Designing an antibody Fv against an archaeal ABC transporter domain

The target is an archaeal oligopeptide/dipeptide ABC transporter C-terminal domain-containing protein.

Target sequence: MNMLKCVEAGCDYEETLPGHCGRPMHIEGNALWCHMGPSCKMGNPEKPPTRAIPEHHGKPMEIA

Starting Fv, with VH and VL each numbered sequentially: VH: QVQLVQSGAEVKKPGASVKVSCKAFGYTFTDYYIHWVRQAPGQGLEWVGWIFPKDGITRYAQKFQGRVTMTRDTSISTAYMELSRLRSDDTAVYYCARAEEGVPFSGFAYWGQGTMVTVSS VL: DIQMTQSPSSVSASVGDRVTIACQASQSVYDDLNWYQQRPGKAPQLLIYKASSLQSGVPSRFSGSGSGTDFTLTINSLQPEDFATYYCQQVFFTPRTFGGGTKLEIK

Folding the sequences together gives this model.
């Protein structure tokens, strides 16, 4: 199971990668993306479904 | 019919730069991510990065960060990859490929023919 | 970077045989796994995407299975034109990474 980790030095906070459409989302660039892309119920070809990456200590987390 | 056509082979000396082009035909160039992948002689495939032609945003593999620049010219449906400070282990065939579905994490169904870049002293 | 380990590195088989090629990811890539065929001197060609979806125009003797970390490409009833090198590729993580390849030789 892939986890998000806080990027702050000395912090050990982790959480599970958020899901959408039945499985965990992609981290791509500065956002989470639904794995279904344009086929996602919430998306369209011109605005693919994305979410902000969860933050901890005021910074976007990264995959551990 | 979708086609990607790349520029011709290049021979370079260490320390030089090379710029490879990839011209797209048969589809709306700005709707799909273009990835660059290289293959050293007798070796496997290595991902270099992607560009989204609509906005020009890029993402590079960390090992190339600072040496690679991907650009595009939407008026001629052409993507470019420039690799600087070349060294002999940059000798490879460089491919452009289109990721499907308008996302950067899909299959690469269409590939250019490849551009051989040889770096030798 | 996520390592993709293919096995075997090469295999020799006869026309009509069933061949399987394994690919293992060092972390879960869910179903974000593609398979490519590369013939000598040619660009790779997409065979399978999303672990098990057959790309348009690819013969039905090719199939993919697996999820998470363990994946298999199967070629049923091997044909002479299947002589090539096969690569898996994960597309969940950046950088995208490919397996080291499996060279299929036809007896």
């Amino acid at each position: 199971m892939n986890m998000l980790k806080c990027v702050e030095a000395g912090c050990d906070y982790e959480e599970t990668l958020p899901g959408h459409c039945g499985r965990p989302m992609h981290i791509e660039g500065n956002a989470l993306w639904c794995h279904m892309g344009p086929s996602c119920k919430m998306g369209n070809p011109e605005k693919p479904p994305t979410r902000a990456i969860p933050e901890h200590h005021g910074k976007p987390m990264e995959i551990a | 019919q979708v086609q990607l056509v790349q520029s011709g082979a290049e021979v370079k000396k260490p320390g030089a730069s090379v710029k490879v082009s990839c011209k797209a035909f048969g589809y709306t160039f700005t709707d799909y991510y273009i990835h660059w992948v290289r293959q050293a002689p007798g070796q496997g495939l290595e991902w270099v990065g992607w560009i989204f032609p609509k906005d020009g945003i890029t993402r590079y593999a960390q090992k190339f960060q600072g040496r690679v620049t991907m650009t595009r010219d939407t008026s001629i449906s052409t993507a470019y990859m420039e690799l600087s400070r070349l060294r002999s282990d940059d000798t490879a065939v460089y491919y452009c490929a289109r990721a499907e579905e308008g996302v950067p994490f899909s299959g690469f169904a269409y590939w250019g023919q490849g551009t051989m870049v040889t770096v030798s002293s | 970077d996520i390592q993709m380990t293919q096995s075997p590195s090469s295999v020799s088989a006869s026309v009509g045989d069933r061949v399987t090629i394994a690919c293992q990811a060092s972390q879960s890539v869910y179903d974000d796994l593609n398979w490519y065929q590369q013939r000598p001197g040619k660009a790779p060609q997409l065979l399978i995407y999303k672990a098990s979806s057959l790309q348009s125009g690819v013969p039905s003797r090719f199939s993919g299975s697996g999820s998470g970390t363990d994946f298999t490409l199967t070629i049923n009833s091997l044909q002479p034109e299947d002589f090539a090198t096969y690569y898996c590729q994960q597309v969940f993580f950046t950088p995208r990474t490919f397996g080291g390849g499996t060279k299929l030789e036809i007896k």

Every structure and binding outcome here is a computed prediction, not a measurement.

1. Problem: Is the VH W50→K + VH P104→N variant a poorer binder than the starting design? Solution: Yes, it is predicted to be far poorer. Originally, VH W50 hydrogen-bonds to target E28, and VH P104 rests against target E28 and W33. The variant cannot be placed reliably on the target. Trading two rings for flexible polar side chains may spoil the fit, but neither replacement can be blamed alone. The starting design remains the current lead.

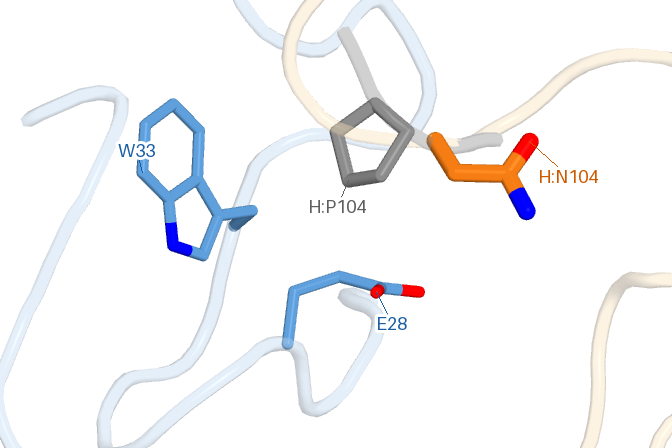
VH P104→N beside target E28 and W33, with the old side chain gray, the new one orange and target residues blue. The close-ups each come from a single predicted structure, whose polar contacts are dashed; the text counts only contacts that most of the models share.

2. Problem: Could VL S28→G + VL F92→K boost binding? Solution: No, predicted binding drops sharply. VL S28's backbone hydrogen bond to target N2 fades to a marginal contact. Lysine bonds to the backbone of target M25 but gives up phenylalanine's packing against target L17, H26 and I63, a largely nonpolar patch that probably suits a ring better. Both replacements are dropped.

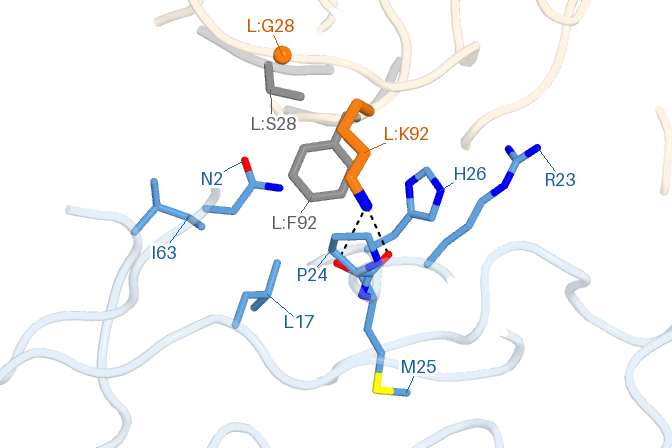
VL S28→G + VL F92→K near target N2, L17, M25, H26 and I63.

3. Problem: If we make VL S53→T, do we lose affinity? Solution: No, predicted affinity is about the same. Neither side chain keeps a lasting contact with the target, so the added methyl group presumably has little to act on. The current lead stays.

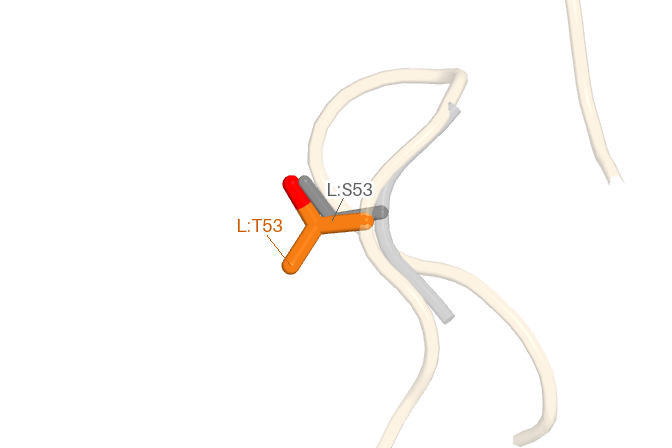
VL S53→T, with no target residue close enough to draw.

4. Problem: Is VH P104→H + VL F93→Y bad news for binding? Solution: Yes, modelled binding suffers badly. In the current lead, VH P104 sits against target E28 and W33, and VL F93 against target I63. Both replacements add bulk and polarity, which may fit poorly, but there is no trustworthy model of the new contacts. Neither is kept.

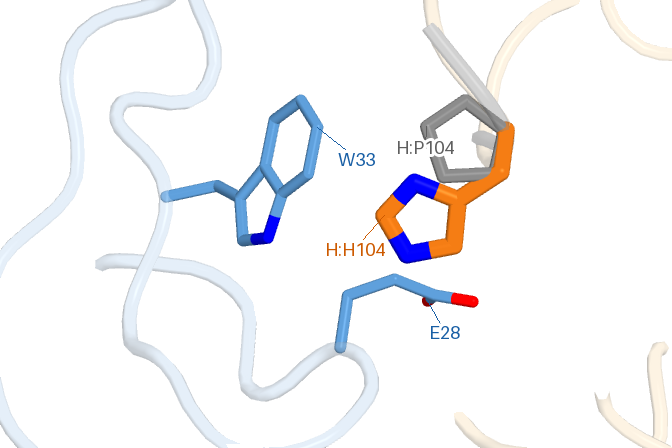
VH P104→H, laid onto the earlier design's pose, beside target E28 and W33.

5. Problem: Does the Fv bind better with VL Y30→F + VL F92→L + VL F93→I? Solution: No, it is predicted to bind worse. Lacking the hydroxyl, VL F30 still lies against target R23 and P24 but loses the hydrogen bond to target N2. VL L92 makes a backbone hydrogen bond to target H26 in place of the ring's packing, and VL I93 meets target M1 instead of I63. Any of these shifts could contribute, and the set is discarded.

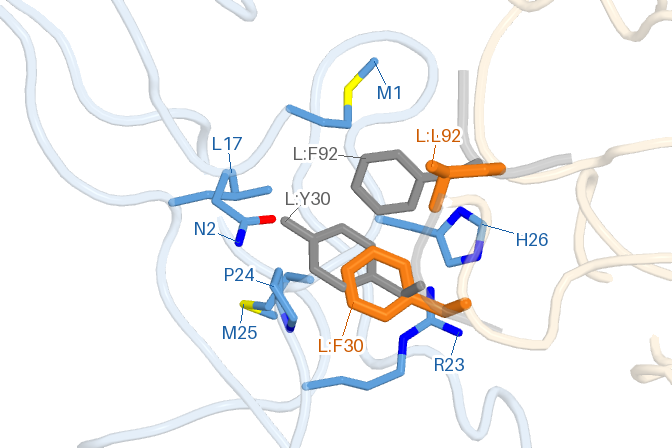
VL Y30→F + VL F92→L near target N2, L17, R23, P24 and H26.

6. Problem: Does VL D32→R disrupt association with the target? Solution: Yes, severe disruption is predicted. VL D32 forms a salt bridge with target R23 and a hydrogen bond with target H26. No dependable complex emerges for the variant, plausibly because a long, positive side chain would now face another positive charge. Aspartate stays.

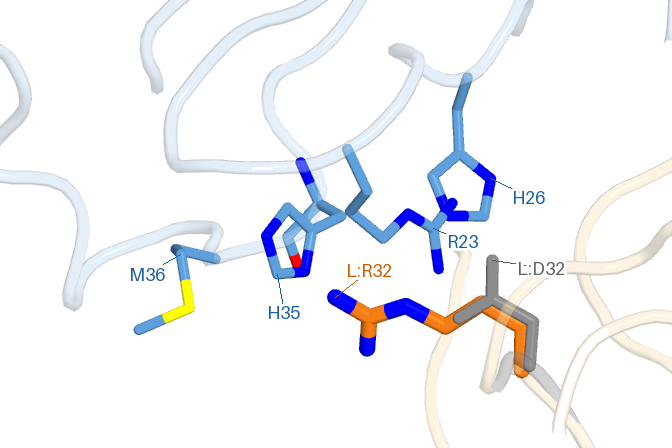
VL D32→R, laid onto the earlier design's pose, near target R23, H26, H35 and M36.

7. Problem: Is the VH R59→E variant a poorer binder than the current lead? Solution: No, it is predicted to be a better one. Arginine leans on target G29, whereas glutamate hydrogen-bonds to its backbone, and VH V103 gains contact with target P38. There are apparent costs: VH E59 lies near the like-charged target E28, VH W50 loses its bond to that residue, and VL F92 leaves target L17 and I63. The contacts thus explain the gain only partly. This variant becomes the current lead.

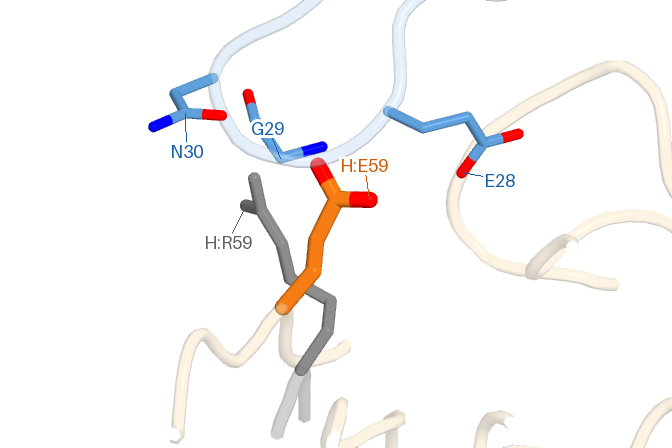
VH R59→E beside target E28, G29 and N30.

8. Problem: Could VH E59→I + VH A99→T + VL F93→I strengthen binding? Solution: Yes, stronger binding is expected. VH I59 rests on target G29, giving up the backbone bond but removing the negative charge near target E28, to which VH W50 bonds again. VL I93 contacts target I27 as well as I63, a natural pairing of branched nonpolar side chains. VH position 99 has no stable target contact before or after. The credit cannot be divided, and all three replacements enter the current lead.

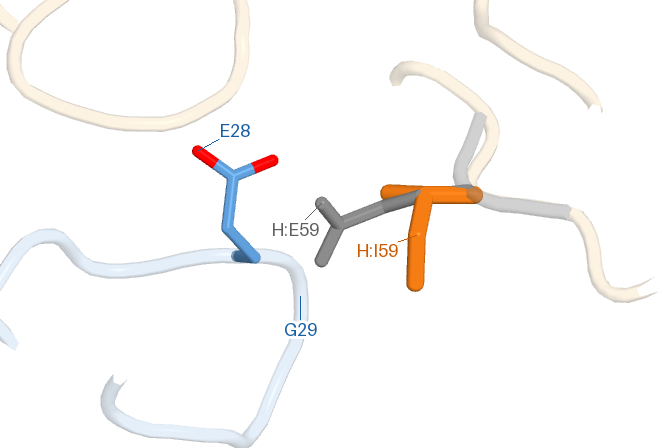
VH E59→I beside target E28 and G29, with the old binder laid onto the new pose.

9. Problem: If we make VH F105→D, do we lose affinity? Solution: Yes, computed affinity falls steeply. The phenylalanine ring nestles among target H26, E28, W33 and H35. Aspartate contacts and hydrogen-bonds to target H26, but abandons the remaining packing and brings a like charge near target E28. Lost ring contacts and repulsion probably both count, and phenylalanine is retained.

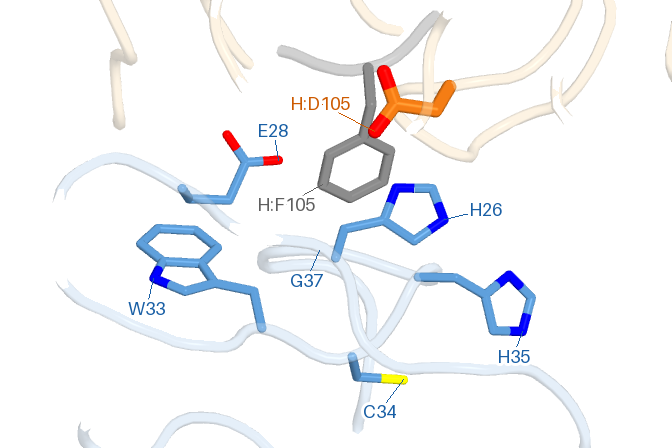
VH F105→D among target H26, E28, W33 and H35.

10. Problem: Is VH I59→R + VL F92→W + VL I93→K bad news for binding? Solution: Yes, predicted binding suffers greatly. VH R59 adds hydrogen bonds to target N30 and the G29 backbone, and VL W92 spreads onto target P24 and M25. However, the backbone bond from VL position 92 to target H26 goes, VL K93 loses target I27, and VH W50 lets go of target E28 and W33. The new contacts apparently fail to compensate, so the current lead stands.

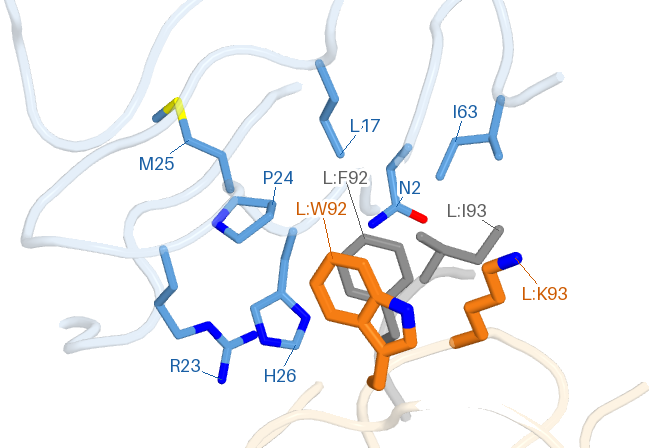
VL F92→W + VL I93→K near target L17, P24, M25, H26 and I63.

11. Problem: Does the Fv bind better with VH P104→N + VL Q27→A? Solution: No, modelled binding is worse. VH N104 only grazes target E28, whereas proline lies against target W33. VL A27 cannot reproduce glutamine's hydrogen bonds to target N2 and the A64 backbone, and scarcely reaches target I63. Either loss could explain the decline, and neither replacement is adopted.

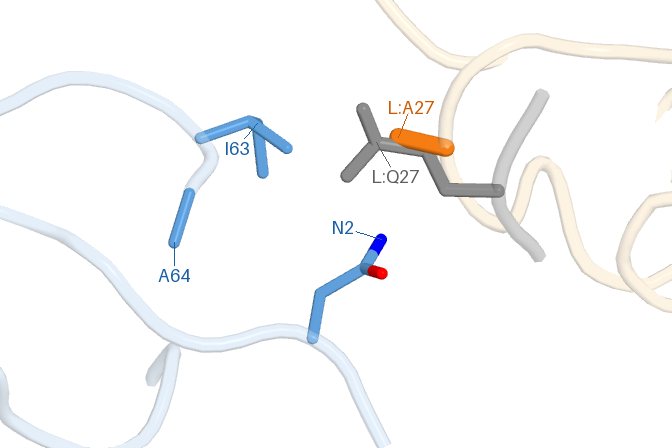
VL Q27→A beside target N2, I63 and A64.

12. Problem: Does VH I59→L + VH F105→M + VL F92→H disrupt association? Solution: Yes, association is predicted to be far weaker. In the current lead, VH I59 meets target G29, VH F105 sits among target H26, E28, W33 and H35, and VL F92 covers target L17 and H26. Removing both phenylalanines is a plausible cause, but the variant's placement is too uncertain to tell. The set is rejected.

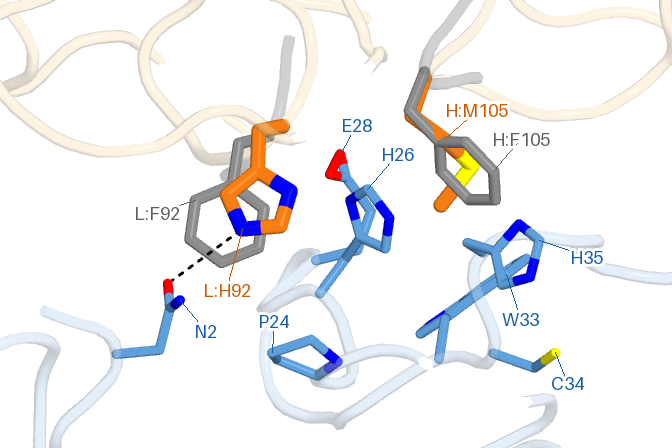
VH F105→M + VL F92→H near target P24, H26, E28, W33 and H35.

13. Problem: Is the VH F105→S variant a poorer binder than the current lead? Solution: Yes, by a wide predicted margin. Serine merely brushes target H26 and H35, while VH Y33 and VH P104 both lose target W33. Since serine is uncharged, this suggests that losing the ring is costly even without the repulsion proposed in step 9. The current lead is unchanged.

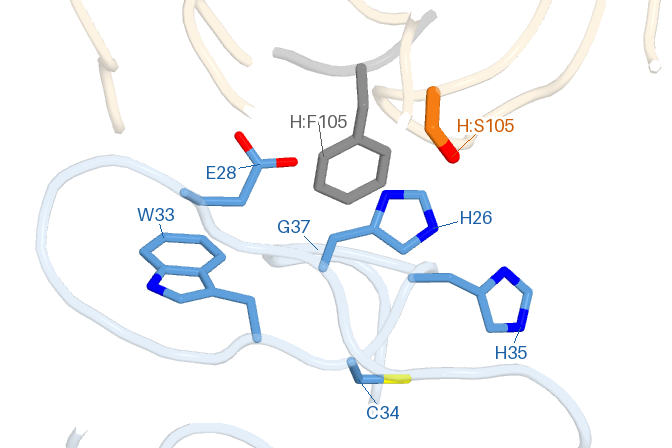
VH F105→S among target H26, E28, W33 and H35.

14. Problem: Could VL I93→Y boost binding? Solution: No, a large reduction is predicted. Tyrosine keeps contact with target I63 and hydrogen-bonds to target N2, but loses target I27, while VL Q27 loses its own bond to target N2. This lone replacement suggests that a compact nonpolar side chain fits better here. Isoleucine stays.

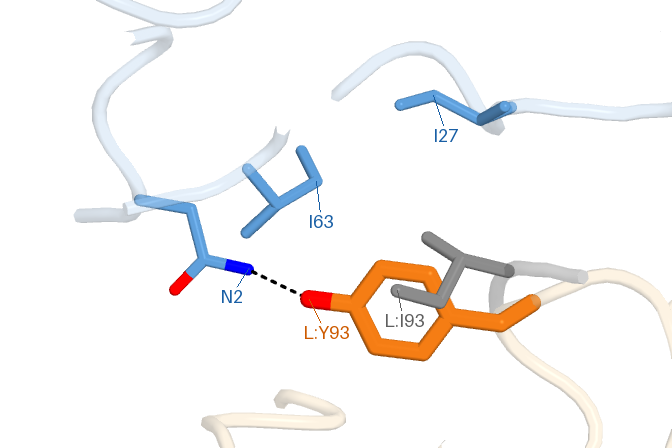
VL I93→Y beside target N2, I27 and I63.

15. Problem: If we make VH I59→T + VL Y30→A + VL V91→P, do we lose affinity? Solution: No, computed affinity holds roughly level. VH T59 preserves the contact with target G29, and VL position 91 only skims the target either way. VL A30 gives up tyrosine's packing against target P24 and hardly reaches target R23, so that ring seems dispensable, unless the other replacements compensate. The current lead is kept.

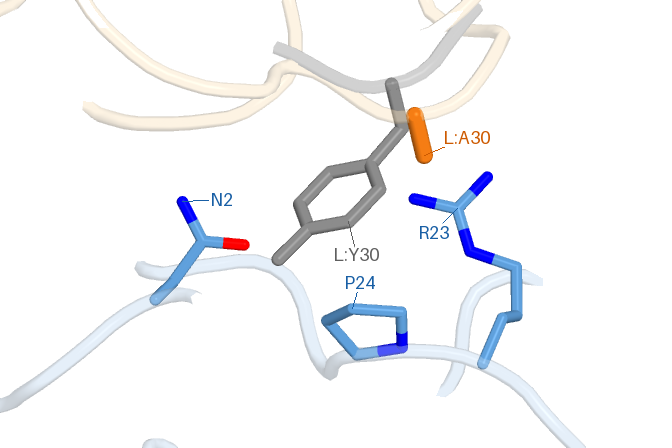
VL Y30→A beside target N2, R23 and P24.

16. Problem: Is VH T58→S + VL Y30→W bad news for binding? Solution: No, it is good news: predicted binding rises. VL Y30 rests only on target P24, while tryptophan also covers target R23 and hydrogen-bonds to target N2. VL T94 gains a bond to the backbone of target I27. Neither residue at VH position 58 steadily engages the target, so the larger ring is the likelier contributor, though it is not tested alone. Both replacements are carried forward.

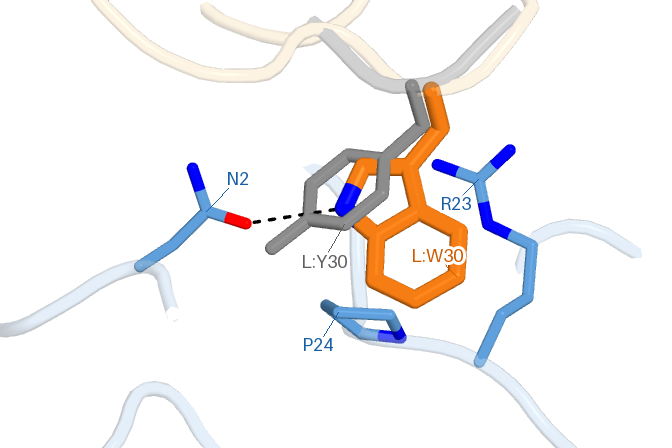
VL Y30→W beside target N2, R23 and P24.

The best design overall comes from step 16 and is predicted to bind far better than the start, with a confidently modelled interface. It carries VH T58→S + VH R59→I + VH A99→T + VL Y30→W + VL F93→I.

Final sequence: VH: QVQLVQSGAEVKKPGASVKVSCKAFGYTFTDYYIHWVRQAPGQGLEWVGWIFPKDGISIYAQKFQGRVTMTRDTSISTAYMELSRLRSDDTAVYYCARTEEGVPFSGFAYWGQGTMVTVSS VL: DIQMTQSPSSVSASVGDRVTIACQASQSVWDDLNWYQQRPGKAPQLLIYKASSLQSGVPSRFSGSGSGTDFTLTINSLQPEDFATYYCQQVFITPRTFGGGTKLEIK

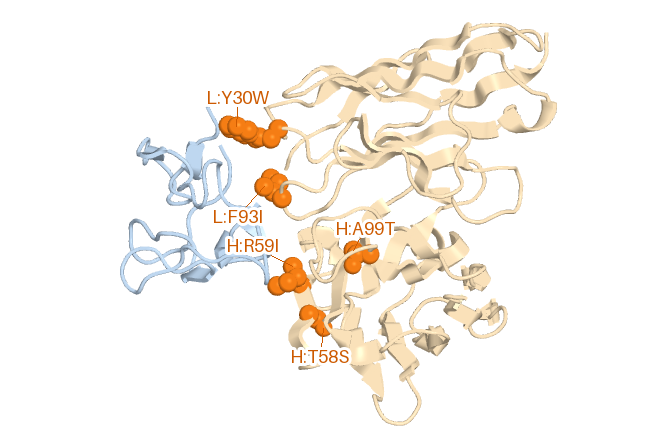
The final complex, with the target pale blue, the binder pale orange and side chains that differ from the start as orange spheres.

For this target, the predictions favor nonpolar packing flanked by complementary charges. Single replacements give the clearest support to phenylalanine at VH 105 against target H26, W33 and H35, aspartate at VL 32 facing target R23, and isoleucine at VL 93 against target I27 and I63. Combined replacements suggest keeping VH W50 and VH P104 near target E28 and W33, VL F92 over target L17 and H26, and VL Q27 bonded to target N2. They also favor tryptophan at VL 30 and an uncharged, branched side chain at VH 59. Salt bridges from VL D31 to target R23 and VL R96 to target E28 appear in the final model but are untested. The predictions disfavor small polar residues at VH 105, arginine at VL 32, tyrosine at VL 93 and, less certainly, replacing VH P104 or VL F92.